The binder covers a largely helical surface of the alpha subunit of sulfopyruvate decarboxylase from Methanococcus maripaludis. Glycines leave the target's backbone exposed in the middle of this surface, with charged residues on one side and a patch of leucine, valine and tyrosine on another.

Target sequence: MNASEAVYKAILDSGVDFVTSVPCANLKTVLNYLNDDKDIQHIPVTREEEGIGVCTGAYLGGRKTALLMQNSGLGNSINAIGSLVKVYKIPILIIISHRGDLKEKISAQIPMGQWTKKLLETVEIPYFSPKTPDEAYKLIKDASELSINMEYPVAILLDALYWEHDK

Starting minibinder, 67 residues: QFFLSPESFRHVAGGIEKGGMAVGFKSEKKKQEILSNLNKFLKKDEDDGDYEAVDFIKRLMVKVKRS

The two are predicted to dock like this:
């Protein structure tokens, strides 16, 4: 499996049936697979904090949810993570395209890239950074189960080196 | 002093409503499931004495009922 196939298959095999997203370049192929899948409901949004709200509403309606986003979206999500998600114990599988780290060439992306792990630690979201498609498949499934069991989000970080497996 | 600025509240509450619409807020059965879950949160917040959170949950329940 290439990088995007592994992410898509892991979402399916986790039993996730509802996905929200803020599109970005590295997620494009995964989002195309989700759009073509008739068994997954996919709702794109324009702000990540709206996406957290969408996952909350779907979870309350009995769905198992994921949010797909770029790491820069953590900045507008911190308030909702604290005041909605942590207070009400909402599980969410969060799949993050991690820009601004290794191989980053755009200077404006670097500060949030360096802060991503620190921000996740601040809001107490466990995170895992698979390096290969096979690792991503296993870790995404485990992260989805952990999120349900802890009643809180769990994040998967997919950096530029991971996405090189999409050749 | 509940958690959200007015702008963040609109985005988050709008998101909750959108998620519920996507899974079937208009079905009376699904509305009642969602309202039942929100009522559990309301009872927790009342028991904790967190009346700003109580007001937030009540406003969400009104939006669910009207959707």
């Amino acid at each position: 499996m290439n990088a995007s196939e592994a992410v898509y298959k892991a979402i399916l095999d986790s039993g996730v049936d509802f996905v929200t997203s803020v599109p970005c370049a590295n997620l494009k192929t995964v989002l195309n697979y989700l759009n073509d899948d008739k068994d997954i409901q996919h709702i794109p949004v324009t702000r990540e904090e709206e996406g957290i709200g969408v996952c909350t509403g779907a979870y309350l309606g009995g769905r198992k949810t994921a949010l797909l986003m770029q790491n820069s979206g953590l900045g507008n999500s911190i308030n909702a993570i604290g005041s909605l998600v942590k207070v009400y114990k909402i599980p969410i599988l969060i799949i993050i395209s991690h820009r601004g780290d290794l191989k980053e060439k755009i200077s404006a992306q670097i500060p949030m890239g360096q802060w991503t792990k620190k921000l996740l630690e601040t809001v107490e979201i466990p995170y895992f950074s698979p390096k290969t498609p096979d690792e991503a498949y296993k870790l995404i499934k485990d992260a989805s189960e952990l999120s349900i069991n802890m009643e809180y989000p769990v994040a998967i970080l997919l950096d530029a080196l991971y996405w090189e497996h999409d050749k | 002093q509940f958690f959200l600025s007015p702008e963040s509240f609109r985005h988050v509450a709008g998101g909750i409503e959108k998620g519920g619409m996507a899974v079937g807020f208009k079905s009376e059965k699904k509305k009642q499931e969602i309202l039942s879950n929100l009522n559990k949160f309301l009872k927790k917040d009342e028991d904790d004495g967190d009346y700003e959170a109580v007001d937030f949950i009540k406003r969400l329940m009104v939006k669910v009922k009207r959707s």

The binder's first helix runs across target E49, G53 and V54, its second passes L60, G61 and Y88, and its N-terminal loop reaches N79. All structures and outcomes here are computed rather than measured, with each change judged from a model of the complex. Every mutant is a change to the best binder so far, called the reference, and is compared with it.

The double mutant H11R/G20V is expected to enhance affinity greatly. Both sites lie in the first helix. Like the histidine, the arginine rests against target R47 and E49, but it adds a salt bridge to E49, despite the nearby positive charge of R47. Valine settles onto target G57, which the glycine only grazed, and may also steady the helix. Either substitution could account for the gain, and both enter the reference.

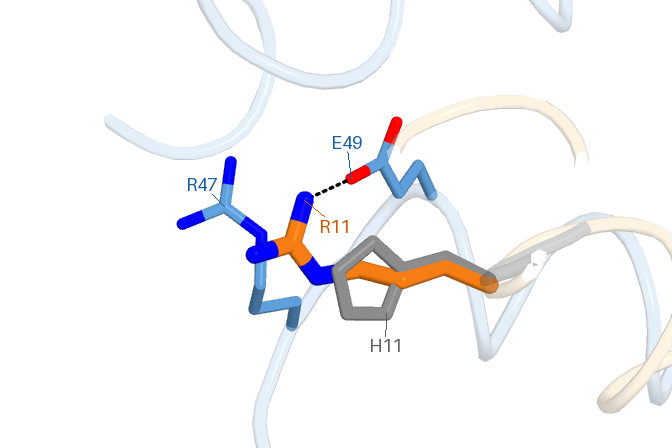
H11R beside target R47 and E49, with the old side chain gray, the new one orange and target residues blue. These views use one predicted model apiece and draw its polar contacts as dashes; the text counts only contacts that most of the models share.

D45L, in the second helix, is predicted to stabilize the complex. The aspartate touches target Y88 and hydrogen-bonds to it, whereas leucine keeps only the packing. A nonpolar neighbor for the aromatic ring seems to be worth more here than that bond, perhaps because no charge has to shed water. L45 is carried forward.

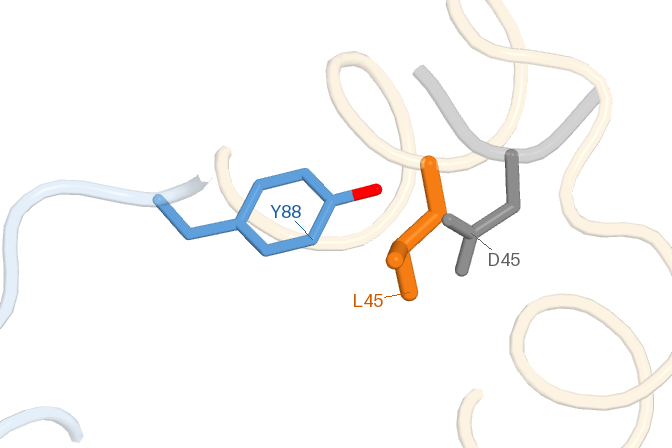
D45L next to target Y88.

K18I/K30L is predicted to impair binding. In the first helix, isoleucine still meets target V54 but gives up the lysine's salt bridge to E50 and its contact with I43. In the second, leucine cannot replace the hydrogen bond to the backbone of target G61 and finds no lasting partner. Binder R11 also loses its salt bridge. The missing polar links probably matter, though their costs cannot be separated, and both lysines stay.

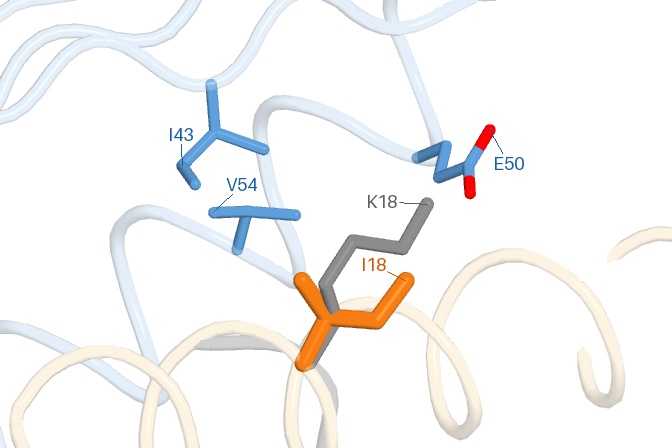
K18I with target I43, E50 and V54.

Reduced affinity is expected for F2Y/F41M. In the N-terminal loop, tyrosine preserves a backbone hydrogen bond to target S83 while its packing moves from L84 to S83 and Y88. In the second helix, F41 spans target L60, L84 and Y88, but methionine reaches only Y88. Losing that broad ring is a plausible cause, although the loop substitution may contribute. Neither is kept.

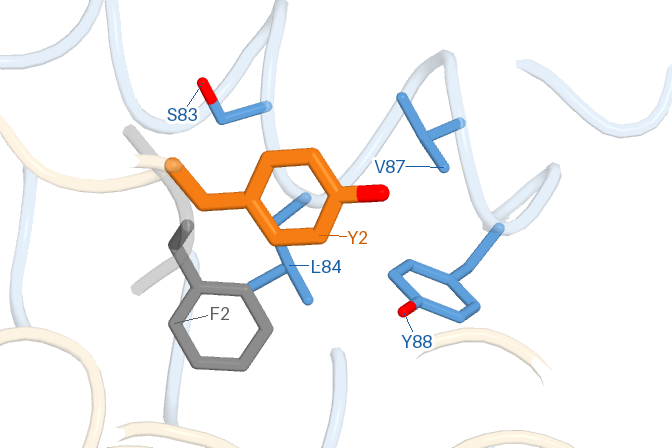
F2Y near target S83, L84, V87 and Y88.

D48N, late in the second helix, is predicted to improve binding. Both side chains lie against target Y88 and hydrogen-bond to it, and in the mutant binder D50 bonds to that tyrosine too. Removing a charge from an acidic stretch of the binder may help these groups gather around the ring. N48 joins the reference.

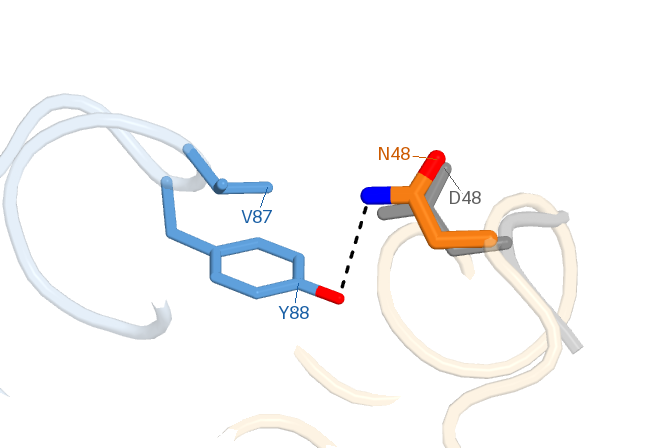
D48N alongside target V87 and Y88.

G15H is predicted to be harmless, though no better than the reference. This first-helix glycine makes a backbone-to-backbone hydrogen bond with target V54, which histidine exchanges for contacts with E50 and G53. The trade appears even, and glycine stays.

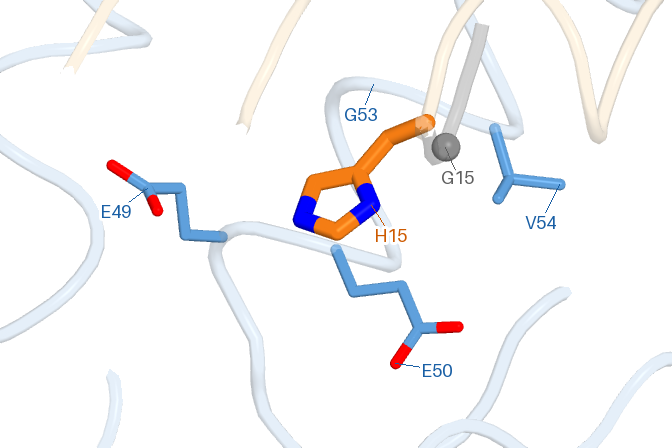
G15H among target E49, E50, G53 and V54.

At the same position, G15V is predicted to destabilize the complex and is set aside. Valine touches target E50, G53 and V54 without the backbone bond, while binder S8 loses its hydrogen bond to target E49 and binder R11 leaves target R47. Since histidine is tolerated, size alone is an unlikely cause. Valine's branching close to the backbone may fit poorly between the helices.

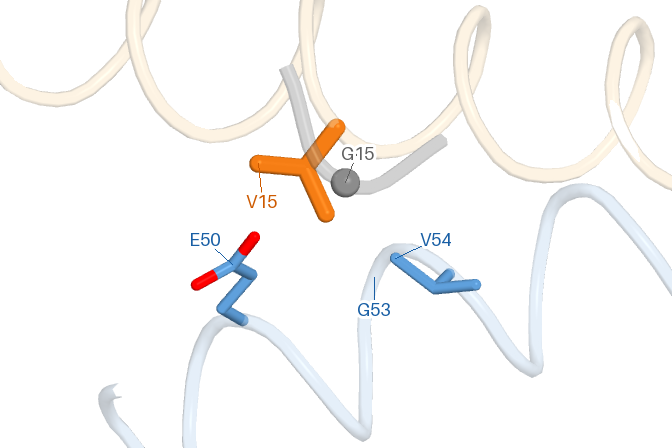
G15V facing target E50, G53 and V54.

Little change in affinity is expected from L4H, in the N-terminal loop. Histidine keeps the leucine's contact with target N79 and adds a hydrogen bond, which may do little more than replace bonds to water. The reference retains leucine.

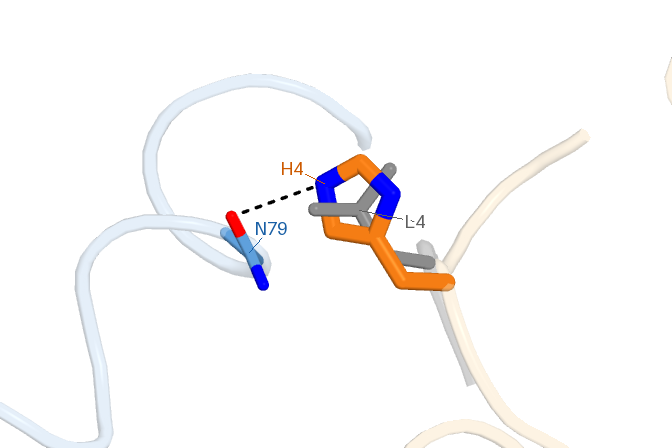
L4H beside target N79.

A22N, in the first helix, is predicted to be neutral and is not adopted. Asparagine sits against target F18 and I43 as alanine does, but the backbone hydrogen bond to target Q41 disappears. That bond seems dispensable in this setting.

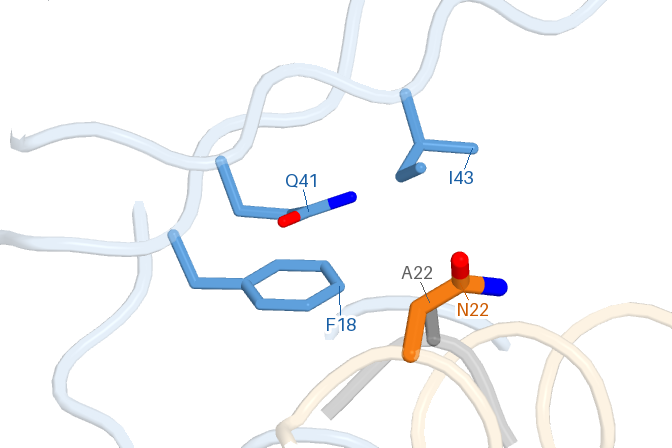
A22N with target F18, Q41 and I43.

The mutant F3G is expected to bind about as well as the reference. The loop phenylalanine covers target A80 and L84, while glycine merely brushes S83. The contacts do not clearly explain why losing a whole ring costs so little, though binder F2 does pick up target Y88. F3 remains.

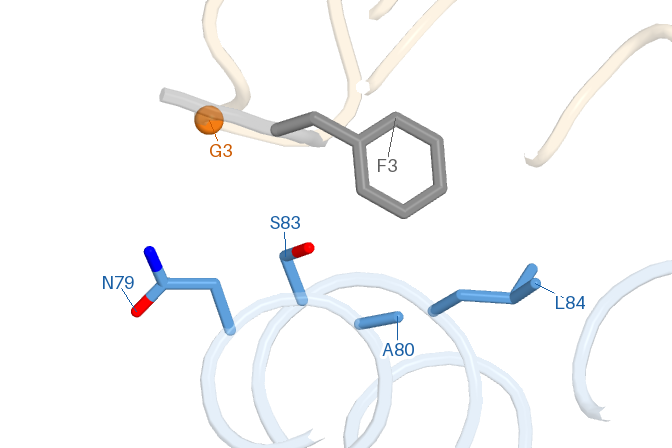
F3G near target N79, A80, S83 and L84.

V20S/D50M is predicted to impair binding severely. Serine stays on target G57 and hydrogen-bonds to its backbone. Methionine, in the loop after the second helix, swaps the hydrogen bond to target Y88 for packing against V87 and Y88, and binder S8 loses its bond to target E49. Burying a hydroxyl in place of valine and removing a polar partner of the tyrosine could each be costly. Both substitutions are dropped.

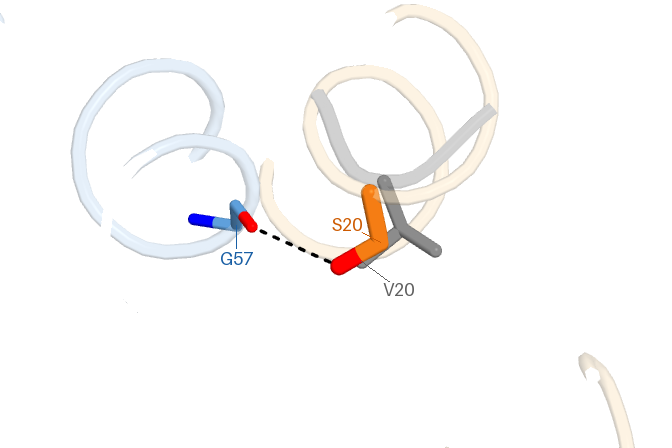
V20S opposite target G57.

For A22T, the predicted stability of the complex is essentially unchanged. Threonine preserves the alanine's contacts with target F18 and I43, along with the backbone bond to Q41. As with asparagine, the site seems to have room for a somewhat larger side chain without rewarding it, and alanine is retained.

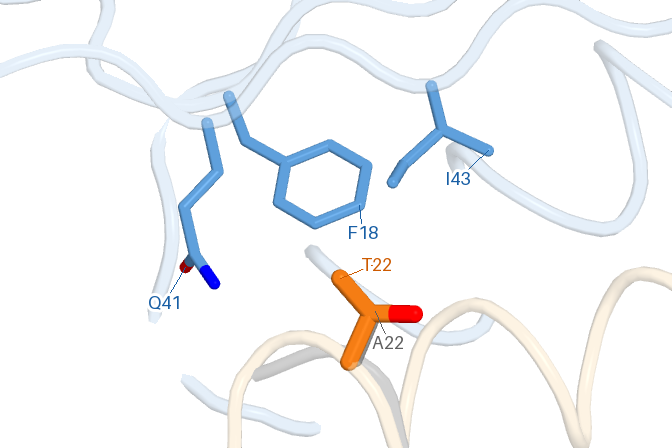
A22T alongside target F18, Q41 and I43.

L45Y is predicted to be harmful. Tyrosine still leans on target Y88, but binder N48 loses its hydrogen bond to that residue, and binder F41 shifts from target L84 toward T56 and I90. The larger ring probably disturbs an arrangement that accommodates leucine, which stays in the reference.

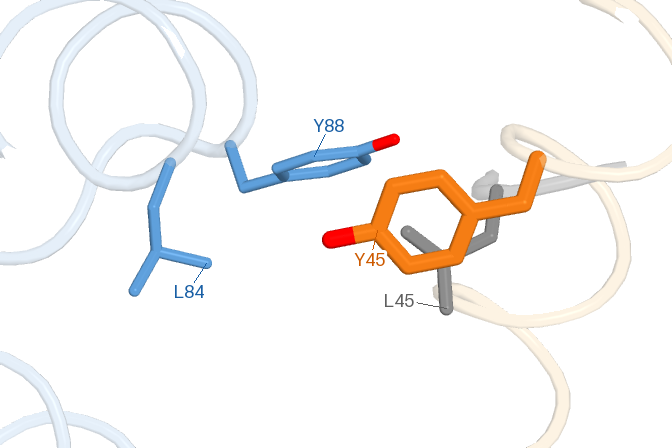
L45Y with target L84 and Y88.

A large drop in affinity is expected for F3Y/I16H, and the pair is discarded. The direct contacts hardly explain it: residue 3 still covers target A80 and L84, and residue 16, in the first helix, still nestles among target G53, T56 and L84. Binder G15 does lose its backbone bond to target V54. A polar imidazole may be ill suited to the isoleucine's largely nonpolar niche, but a cost from the tyrosine hydroxyl cannot be excluded.

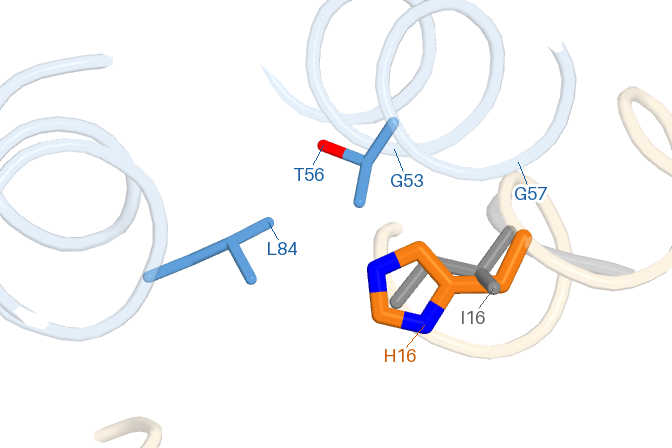
I16H amid target G53, T56, G57 and L84.

I34Y, in the second helix, is predicted to leave binding much as it is. Isoleucine touches target G61, and tyrosine extends this to L60 and hydrogen-bonds to the backbone of G57. Losses elsewhere, including the contact of binder V23 with target G61, may offset the additions. The reference is unchanged.

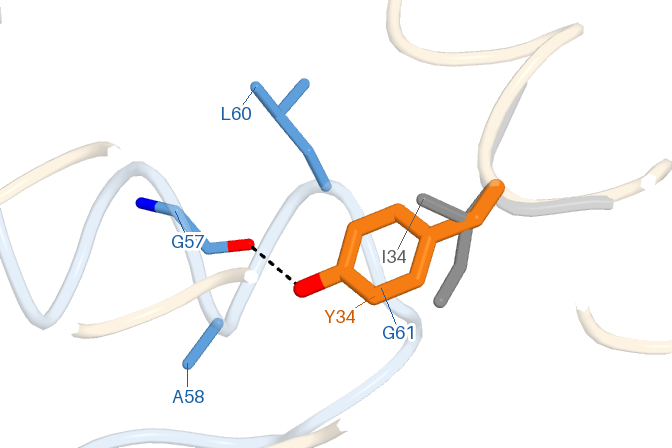
I34Y beside target G57, A58, L60 and G61.

S8N/N48I is predicted to destabilize the complex markedly. In the first helix, asparagine loses the serine's hydrogen bond to target E49 and only skims the surface. Isoleucine at 48 remains against target Y88, but its side chain cannot hydrogen-bond. Polar links thus vanish from both helices, and either loss could be responsible. Neither substitution is carried forward.

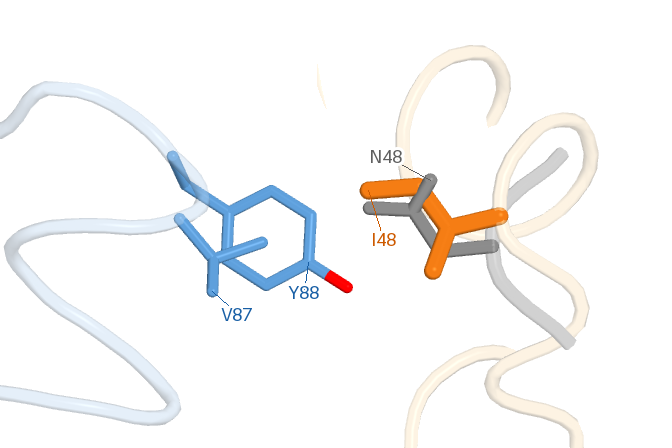
N48I next to target V87 and Y88.

S8Y is expected to have little effect on affinity. It too gives up the hydrogen bond to target E49, but the ring lies against E49, N79 and A80 and the tyrosine bonds to the target backbone at N76 and A80. These contacts apparently compensate, suggesting that the serine's bond is replaceable. Serine stays.

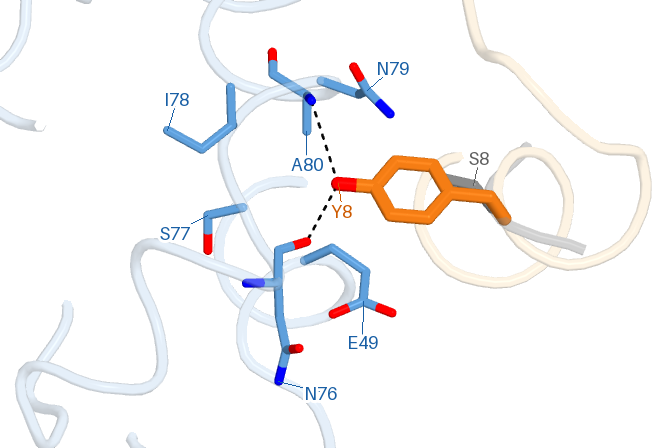
S8Y with target E49 and the stretch from N76 to A80.

N37R, in the second helix, is predicted to be harmless but brings no clear gain. Arginine keeps the asparagine's packing against target L60 and its bond to that backbone, and also reaches the backbone of target Y59. The cost of ordering a long, flexible side chain may cancel the extra bond, and asparagine is kept.

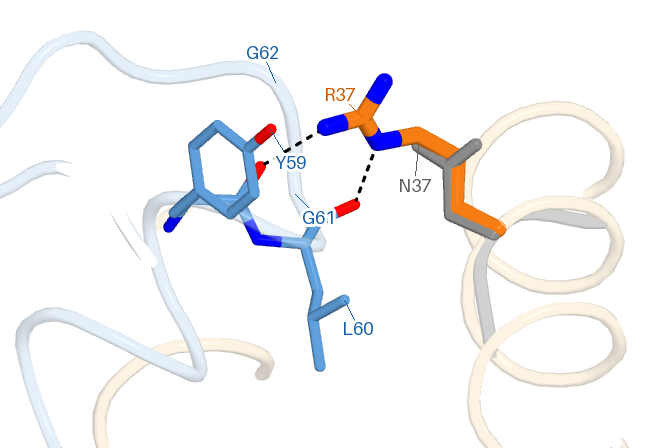
N37R along target Y59, L60, G61 and G62.

The best design of the series is H11R/G20V/D45L/D48N. Its interface is modelled with confidence, and it is predicted to bind far better than the starting design.

Final sequence: QFFLSPESFRRVAGGIEKGVMAVGFKSEKKKQEILSNLNKFLKKLEDNGDYEAVDFIKRLMVKVKRS

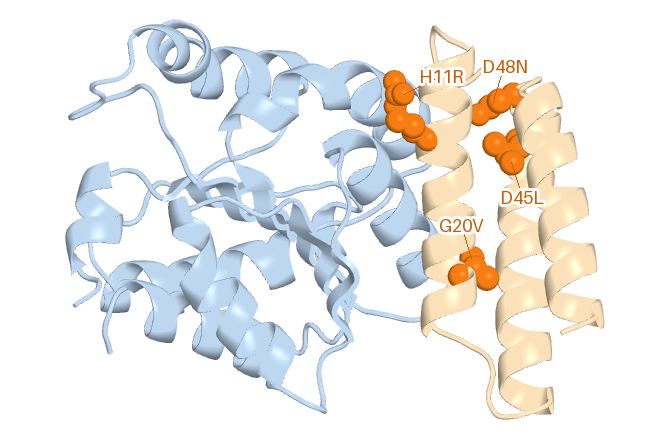
The whole final complex, with the target pale blue, the binder pale orange and the side chains that differ from the start as orange spheres.

The predictions favor a binder whose first helix lays nonpolar side chains, I16 and V20, over the target's glycine-rich helix, while R11 and K18 pair with target E49 and E50. From the second helix, K30 reaches the target backbone and F41 spans target L60, L84 and Y88. Support for all of these comes from paired substitutions, so their individual weights are uncertain. The clearest preferences surround target Y88, where leucine at binder position 45 is favored over aspartate or tyrosine, and a neutral, hydrogen-bonding amide at 48 over a carboxylate.

Binder positions 3, 4, 8, 22, 34 and 37 tolerate the single substitutions tried, but extra hydrogen bonds there bring no predicted gain. The predictions argue against valine at the close approach of position 15 and a bulky ring at 45. More tentatively, they disfavor polar residues at 16 and 20, and nonpolar replacements for the polar links at 18, 30, 48 and 50.